The target, a YbaB/EbfC DNA-binding family protein from Amycolatopsis: MHGEASNADGSVAVTVTPTGAVVDLRLTPEATQRPHTQLQRELLEAIRVATERAGEATPAPSAATRRLPPPRPSAAQRRRSRH

The starting design, a 94-residue minibinder: MRSKKEEIREKYNLAKFLFKKIVELAEKEEEEEDEDEELYLYVYLDIAYGLFYEIREEIKKDDDEELREILKDVDKMAAFVEKVKKKRKKKRKR

A model of the two together, with the target as the first chain:
């Protein structure tokens, strides 16, 4: 089971296994402009959070924790319908 | 809350993923490498280099067999990353 997390502004997102191995990483163009030390910290924090989520067993999403947006590839579908 | 060893493992896991991406992008320079892929390559190189440095500094304080294996792997990755940086620096010189 994988866990997912992003930083506060969503410019950094990661997906990890329960052991913490990173299987996916997304950076927005805005994130690429930040100092590498700041970006590293944001990536590591996201990995920590995602690993905790992957380790919790997959219960139904809690209504009290609605901070994480649905991890849907909406951008790809939007691009397809972009006219 | 978290041990130093756990912090090193997290950095190592991120570094391994970035290394995989660096290798993929470096091998992909045949005919077409778009400008965005090149930008992300440099970002990955910068972050990976910083992670290698931090992992090495933190491991110097410990004499643990698992950490020695991590250091050995980090040294190999760092050597490859240095070659990529030198090759790209010469290619981009204008």
């Amino acid at each position: 089971m994988h866990g997912e997390a992003s930083n506060a502004d969503g410019s950094v997102a990661v997906t990890v296994t329960p052991t913490g191995a990173v299987v996916d990483l997304r950076l927005t163009p805005e994130a690429t402009q930040r100092p590498h030390t700041q970006l590293q910290r944001e990536l590591l924090e996201a990995i920590r959070v995602a690993t905790e989520r992957a380790g919790e067993a997959t219960p139904a999403p809690s209504a009290a924790t609605r901070r994480l947006p649905p991890p849907r590839p909406s951008a790809a579908q939007r691009r397809r319908s972009r006219h | 809350m978290r041990s130093k060893k756990e912090e090193i493992r997290e950095k190592y896991n991120l570094a391994k993923f970035l290394f995989k991406k660096i290798v993929e992008l470096a091998e992909k320079e045949e005919e077409e490498e778009d400008e965005d892929e090149e930008l992300y390559l440099y970002v990955y190189l910068d972050i990976a280099y910083g992670l290698f440095y931090e992992i090495r500094e933190e491991i110097k304080k410990d004499d643990d067999e698992e950490l020695r294996e991590i250091l050995k792997d980090v040294d190999k990755m760092a050597a490859f990353v240095e070659k990529v940086k030198k090759k790209r620096k010469k290619k981009r010189k204008r």

The target site combines a strand around Val23 to Leu27, a loop bearing Gly20 to Val22, and a helical face offering hydrophobic Leu39, Leu43, Leu44 and Ile47 among polar His36, Gln40 and Arg48. The binder meets it mainly with its first two helices. All structures and outcomes here are computed, and none has been confirmed by experiment. Each trial is compared with the parent, the best design up to that point.

## Trial 1: R2Y, E10Q

The binder's Arg2 lies against the target's Arg48, like charge beside like, while Glu10 grazes target Leu44 and Arg48. What happens when both lose their charge?

Result: The variant ranks about the same, and the parent stays. Tyr2 finds no steady contact, while Gln10 packs on Arg48. Any relief from repulsion may be offset by lost packing.

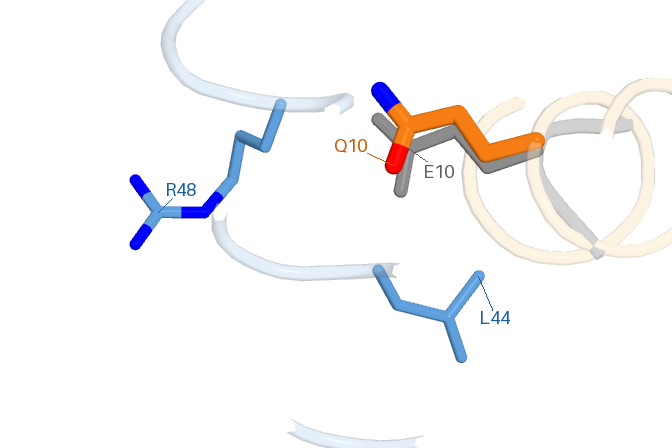
E10Q beside target Leu44 and Arg48, with the old side chain gray, the new one orange and target residues blue. Each close-up shows one of several predicted models, with close polar atoms joined by dashes; the text goes by what most predictions agree on, which may be fewer bonds.

## Trial 2: E10D, L14M

The binder's Leu14 nestles against target Leu43, Leu44 and Ile47. How does a flexible methionine fare there, with Glu10 shortened near target Arg48?

Result: The design is predicted to bind more weakly. Asp10 touches Ile47, and Met14 keeps Leu43 and Ile47 but loses Leu44. Either thinner packing or a carboxylate against a hydrophobic residue could explain it.

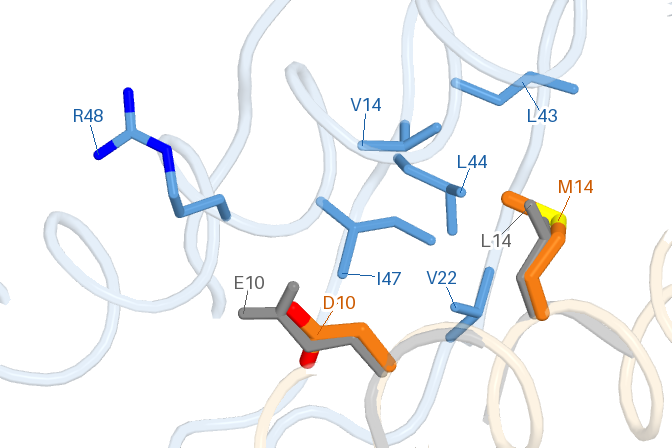
Overlay of L14M and E10D near target Leu43, Leu44, Ile47 and Arg48.

## Trial 3: K11W, L14W, L51N

Binder Lys11 rests on target Leu44, Leu14 on the hydrophobic patch around it, and Leu51 on target Gln40. What do two tryptophans and an asparagine do here?

Result: The variant ranks far worse, with no reliable bound structure. The large rings may crowd the target helix, though the loss of Leu51 could also matter.

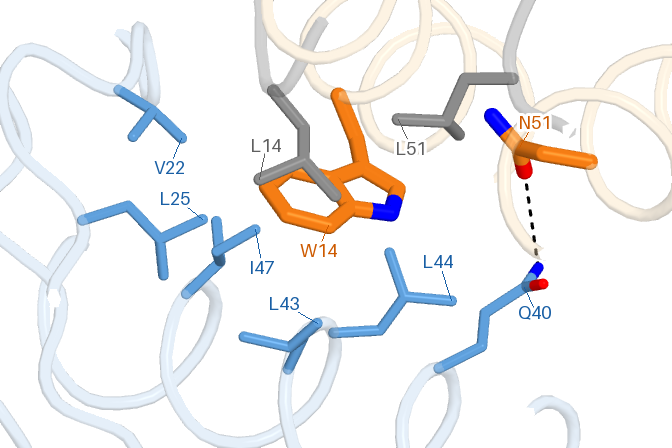
L14W and L51N near target Gln40, Leu43, Leu44 and Ile47.

## Trial 4: L14F, L18A, L51K

Besides Leu14 on the hydrophobic patch and Leu51 on target Gln40, this trial changes binder Leu18, which brushes target Leu25. How does replacing three leucines play out?

Result: This is a far poorer predicted binder, and its placement is uncertain. Leucines can support a helical bundle as well as an interface, so either may suffer.

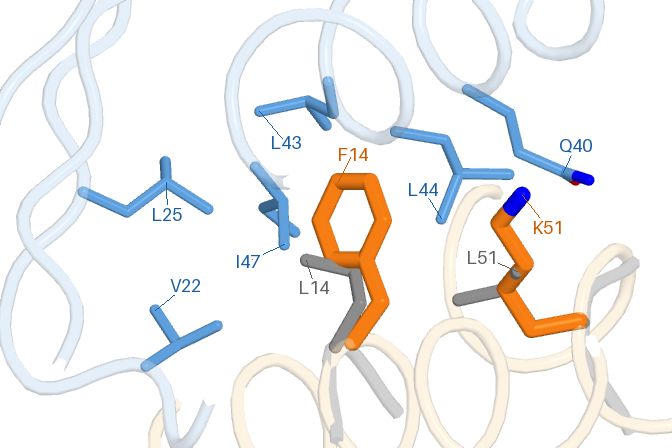
Overlay of L14F and L51K near target Gln40, Leu43, Leu44 and Ile47.

## Trial 5: E10R, K11N

Binder Glu10 skims target Leu44 and Arg48, and Lys11 leans on Leu44. What follows from reversing one charge and removing the other?

Result: The ranking hardly moves, so the parent stays. Arg10 packs on Ile47 and Arg48, Asn11 still reaches Leu44, and binder Arg2 leaves Arg48. This edge seems tolerant of charge changes.

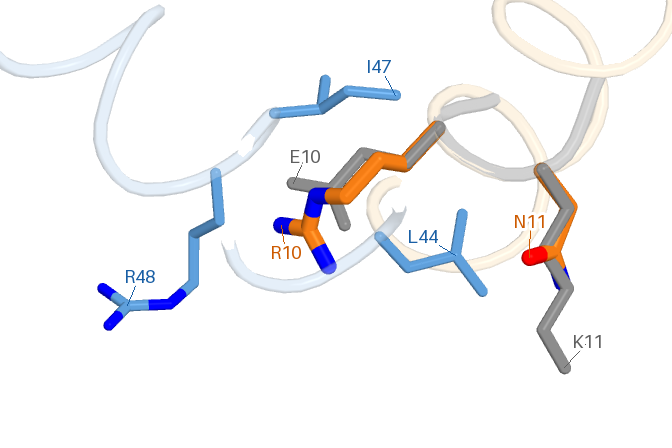
E10R and K11N beside target Leu44, Ile47 and Arg48.

## Trial 6: R2M, K21R

Binder Arg2 sits against target Arg48, while Lys21 has no steady partner. What do methionine and arginine make of these positions?

Result: The design is predicted to bind more tightly and becomes the parent. Met2 packs on Arg48 without repulsion. Arg21 forms a salt bridge with target Asp24 and a hydrogen bond to the Leu25 backbone, a double role suited to its broad guanidinium group. Binder Glu10 now pairs with Arg48 and packs on Leu44, although binder Ile47 loses target Leu43. Both mutations may contribute.

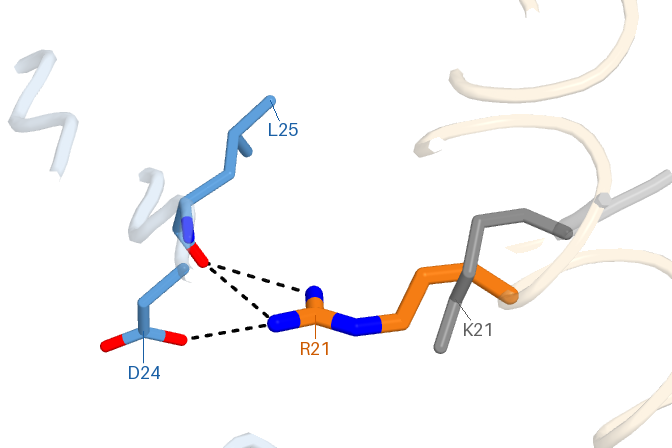
K21R beside target Asp24 and Leu25.

## Trial 7: F17R, L39I

Binder Phe17 lies across target Val22, Val23, Asp24 and Leu25, and binder Leu39 touches target Thr32. How do arginine and isoleucine compare?

Result: The pair is computed to be strongly unfavorable, leaving no dependable pose. Arginine could in principle pair with Asp24, but probably replaces the ring poorly on this mostly nonpolar stretch.

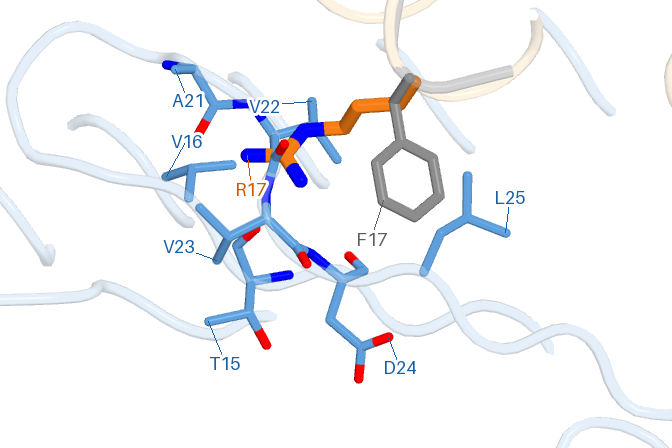
Overlay of F17R near target Val22, Val23, Asp24 and Leu25.

## Trial 8: E10L, K93A

Binder Glu10 now bridges to target Arg48 and touches Leu44, while Lys93 makes no lasting contact. How much do these charges matter?

Result: Predicted binding is essentially unchanged, and the parent stays. Leu10 packs on Arg48, and Ala93 remains off the target. The salt bridge appears dispensable, perhaps because packing substitutes for it.

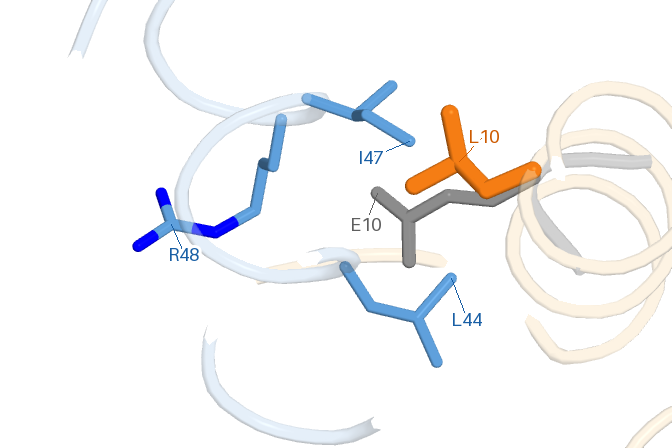
Overlay of E10L near target Leu44, Ile47 and Arg48.

## Trial 9: D36H, L39Y

Binder Asp36 has no steady target contact, and binder Leu39 rests on target Thr32. What do two aromatic side chains bring?

Result: The variant ranks level with the parent, which stays. His36 of the binder finds no partner, while Tyr39 packs on Thr32 and hydrogen-bonds to its backbone. The new bond may merely replace one to water.

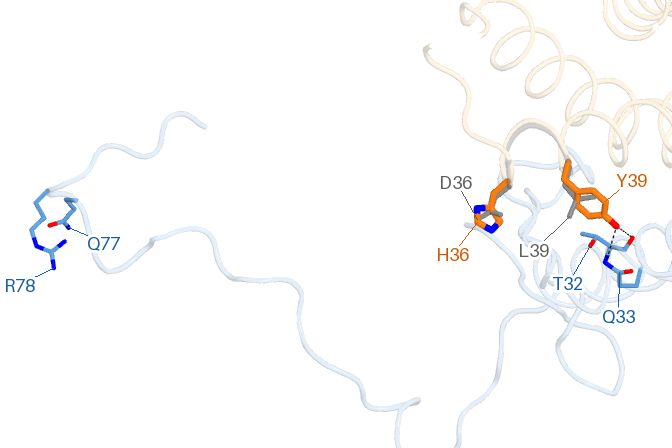
L39Y and D36H near target Thr32 and Gln33.

## Trial 10: L39I, D46N, R94Q

Binder Leu39 touches target Thr32, Asp46 touches target His36, and the terminal Arg94 has no steady contact. What comes of three modest substitutions?

Result: This is a better predicted binder and the new parent. Ile39 and Asn46 keep the same partners, Gln94 stays free, and binder Tyr42 gains packing on His36. That contact may help, but no single mutation can be credited. L39I's presence here points to F17R as the likelier problem in trial 7.

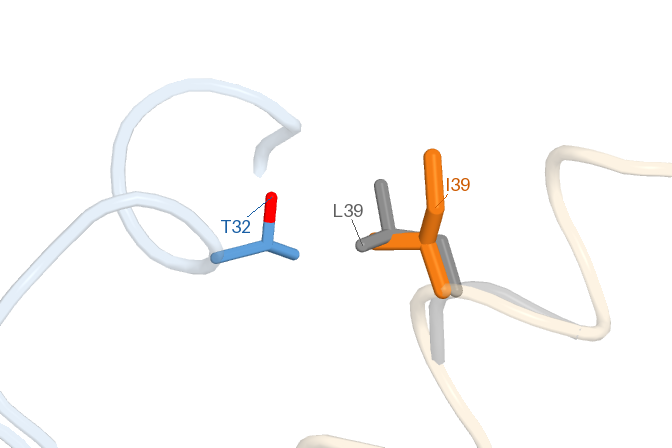
Overlay of L39I beside target Thr32.

## Trial 11: Y44W, E54R

Binder Tyr44 only grazes target Leu25 and Leu27, while Glu54 hydrogen-bonds to target Gln40. What is the effect of enlarging both?

Result: The design ranks worse. Trp44 packs on both leucines, but Arg54 scarcely reaches Gln40, and binder Arg21 loses its bond to the Leu25 backbone. The added packing seemingly fails to repay the lost hydrogen bonds.

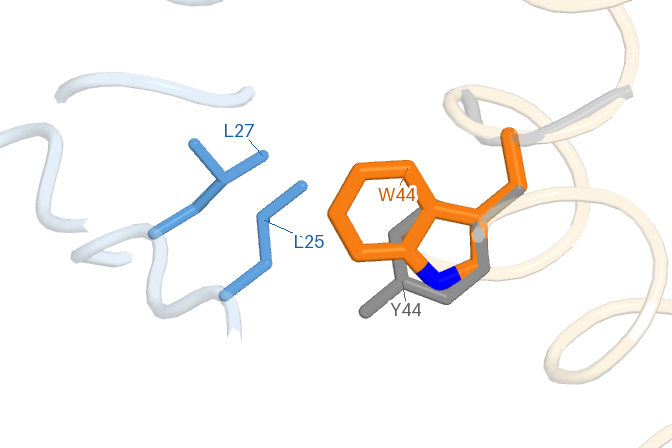
Overlay of Y44W beside target Leu25 and Leu27.

## Trial 12: E10D, K11R, Y44M

Binder Glu10 pairs with target Arg48, Lys11 rests on target Leu44, and Tyr44 skims target Leu25 and Leu27. What if the charges are kept but the shapes change?

Result: Weaker binding is predicted. Asp10 trades the salt bridge for contact with Ile47, Arg11 stays on Leu44, and Met44 has no steady partner. Binder Arg21 again loses its backbone bond, hinting that Tyr44 helps position it.

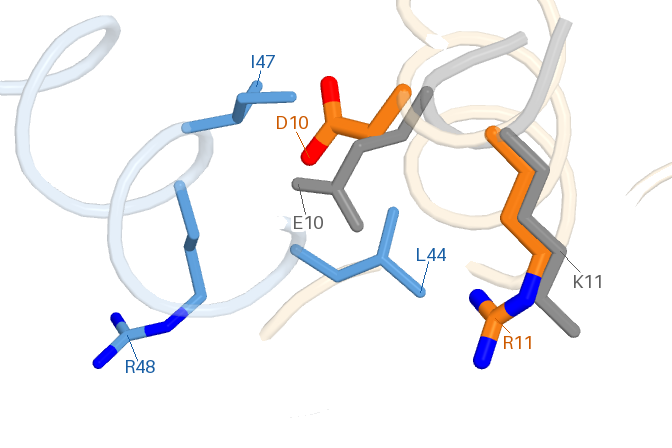
E10D and K11R near target Leu44, Ile47 and Arg48.

## Trial 13: E10Q, Y53H, E54D

Binder Glu10 bridges to target Arg48, Tyr53 lacks a steady contact, and Glu54 bonds to target Gln40. How does this trio fare?

Result: It ranks about the same, leaving the parent in place. Gln10 packs on Ile47 and Arg48, His53 stays clear, and Asp54 keeps the Gln40 bond. A shorter carboxylate apparently suffices at 54.

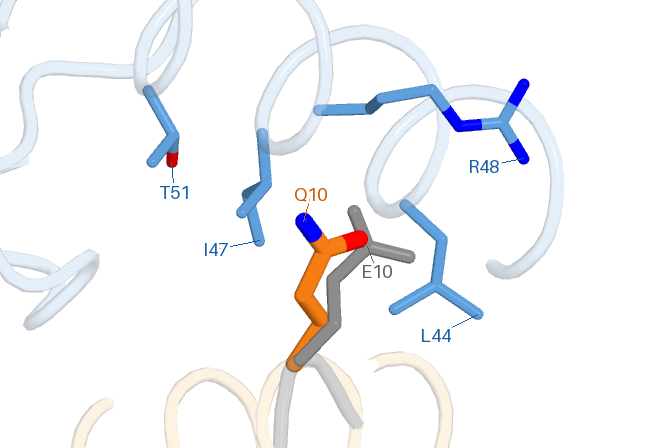
Overlay of E10Q near target Leu44, Ile47 and Arg48.

## Trial 14: K11E, N13R, L51R

Binder Asn13 fits against target Gly20 and Ala21, hydrogen-bonding to the Gly20 backbone. Lys11 touches target Leu44, and Leu51 touches Gln40. What happens with new charges at all three?

Result: The variant ranks far worse, and no trustworthy complex emerges. Arginine may be too long for the loop at 13, but the other mutations could share the blame.

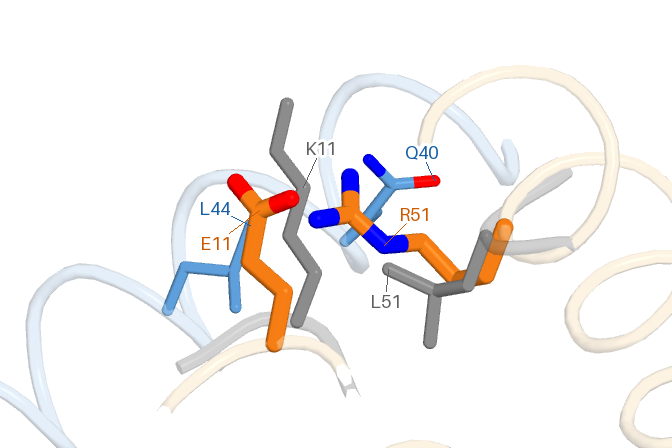
Overlay of L51R and K11E near target Gln40 and Leu44.

## Trial 15: E10Q, V43T

Binder Glu10 pairs with target Arg48, and Val43 packs on target Thr32. What does it mean to neutralize one and give the other a hydroxyl?

Result: The change is computed to be roughly neutral, so the parent stays. Gln10 packs on Arg48, while Thr43 lightly touches target Leu27, Thr32, His36 and Leu39. Threonine's valine-like shape probably makes it an adequate substitute.

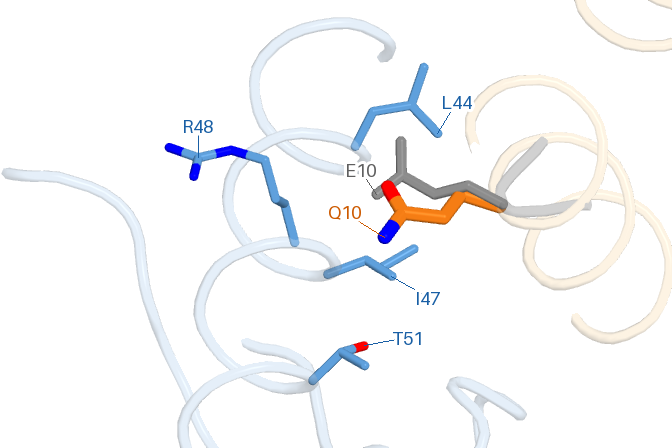
E10Q near target Leu44, Ile47 and Arg48.

## Trial 16: E10V, F17M, L18F

Binder Phe17 covers target Val22 to Leu25, Leu18 brushes Leu25, and Glu10 bridges to Arg48. What if the ring moves one position along and Glu10 becomes valine?

Result: The design is predicted to bind much more weakly. Val10 touches Ile47, Met17 holds only Val22 and Leu25, and Phe18 reaches Leu25, Leu27 and Leu43. Despite some new packing elsewhere, binder Asn13 loses its Gly20 bond, Leu14 loses Leu43, and Arg21 loses its Asp24 salt bridge. The first helix probably sits differently.

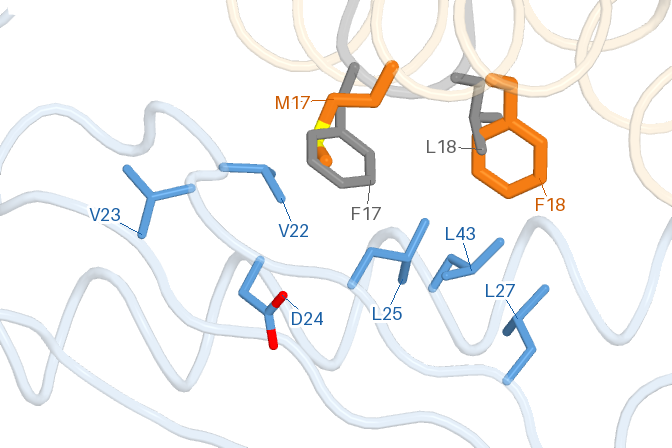
F17M and L18F near target Val22 to Leu25, Leu27 and Leu43.

## Trial 17: Y42I, L51I, E54H

Binder Tyr42 lies on target His36, while Leu51 and Glu54 both engage target Gln40. How do two isoleucines and a histidine serve?

Result: A far poorer predicted binder results. Ile42 loses His36, Ile51 packs on Gln40 and Leu44, and His54 keeps a bond to Gln40. Losing the Tyr42 ring may matter, as may placing beta-branched residues in a helix, but the contacts hardly explain so large a drop.

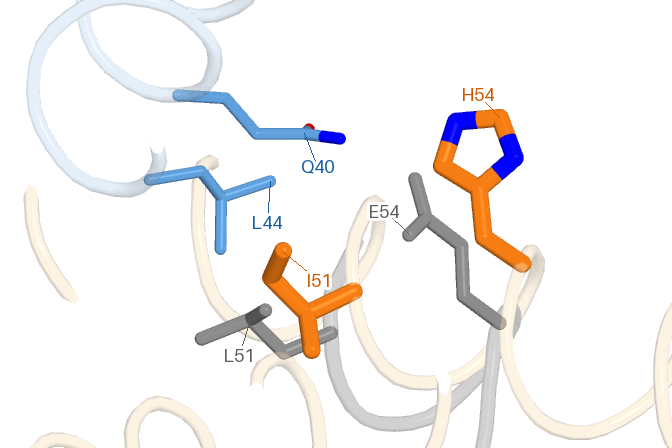
L51I and E54H beside target Gln40 and Leu44.

## Trial 18: N13D, L14N

Binder Asn13 bonds to the target's Gly20 backbone, and Leu14 sits on target Leu43, Leu44 and Ile47. What do similar sizes with different polarity do?

Result: The variant ranks far worse and cannot be placed with confidence. Aspartate cannot donate a side-chain hydrogen bond, and asparagine suits a hydrophobic patch poorly. Either could be responsible.

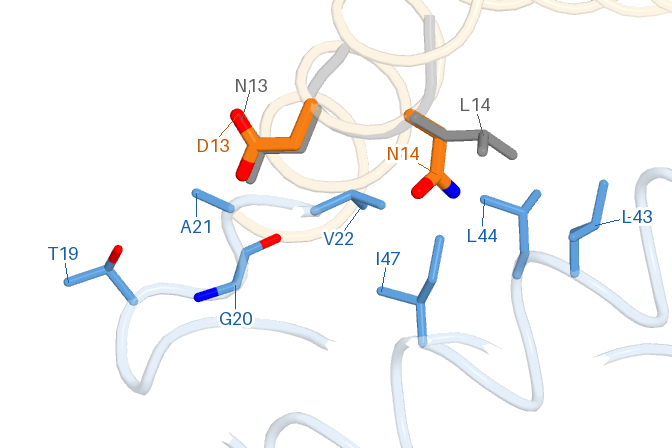
Overlay of L14N and N13D near target Gly20, Leu43, Leu44 and Ile47.

## Trial 19: N13M, F17V, Y44E

Binder Asn13 holds the target's Gly20 loop, Phe17 spans Val22 to Leu25, and Tyr44 grazes Leu25 and Leu27. How does the design respond when all three change?

Result: The combination is computed to be highly unfavorable, with no credible pose. Methionine lacks the amide, valine covers less surface, and glutamate brings charge near leucines, so the harm may be cumulative.

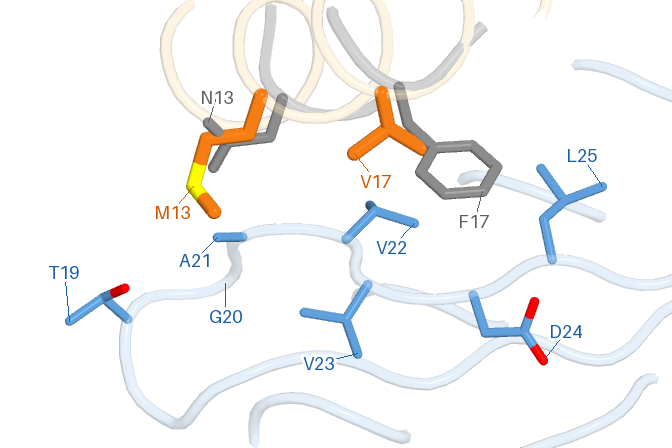
Overlay of F17V and N13M near target Gly20 to Leu25.

## What this target wants

The best design comes from trial 10, carries R2M, K21R, L39I, D46N and R94Q, and ranks better than the start, with a confidently predicted interface.

Its sequence: MMSKKEEIREKYNLAKFLFKRIVELAEKEEEEEDEDEEIYLYVYLNIAYGLFYEIREEIKKDDDEELREILKDVDKMAAFVEKVKKKRKKKRKQ

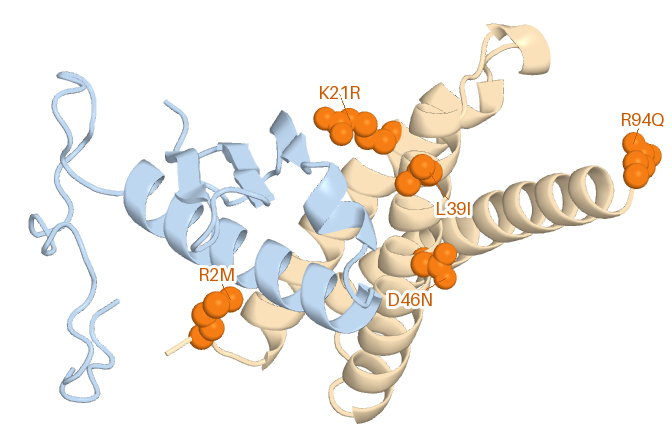
The final complex, with the target pale blue, the binder pale orange and side chains that differ from the start as orange spheres.

On the binder's first helix, the predictions favor leucine at 14 against target Leu43, Leu44 and Ile47, phenylalanine at 17 across Val22 to Leu25, and asparagine at 13 for the Gly20 backbone. Every variant altering these ranks worse, though always alongside other mutations. They also favor arginine at 21 for target Asp24 and Leu25, together with uncharged methionine at 2 beside Arg48.

On the second helix, the favored design has Ile39 on target Thr32, Tyr42 and Asn46 on His36, Leu51 on Gln40, and glutamate at 54 bonding to Gln40, where aspartate also serves. Tyr44 seems worth keeping despite its light contact. Binder Tyr40, bonded to the target's Leu27 backbone, and binder Ile47, on target Leu39 and Gln40, persist but are untested.

Binder position 10 accepts glutamate, glutamine, leucine or arginine, whereas aspartate and valine appear only in poorer designs. The predictions argue against bulky or polar replacements at 14, against removing the ring at 17, and against extra packing that comes at the cost of hydrogen bonds to the target's loop and strand.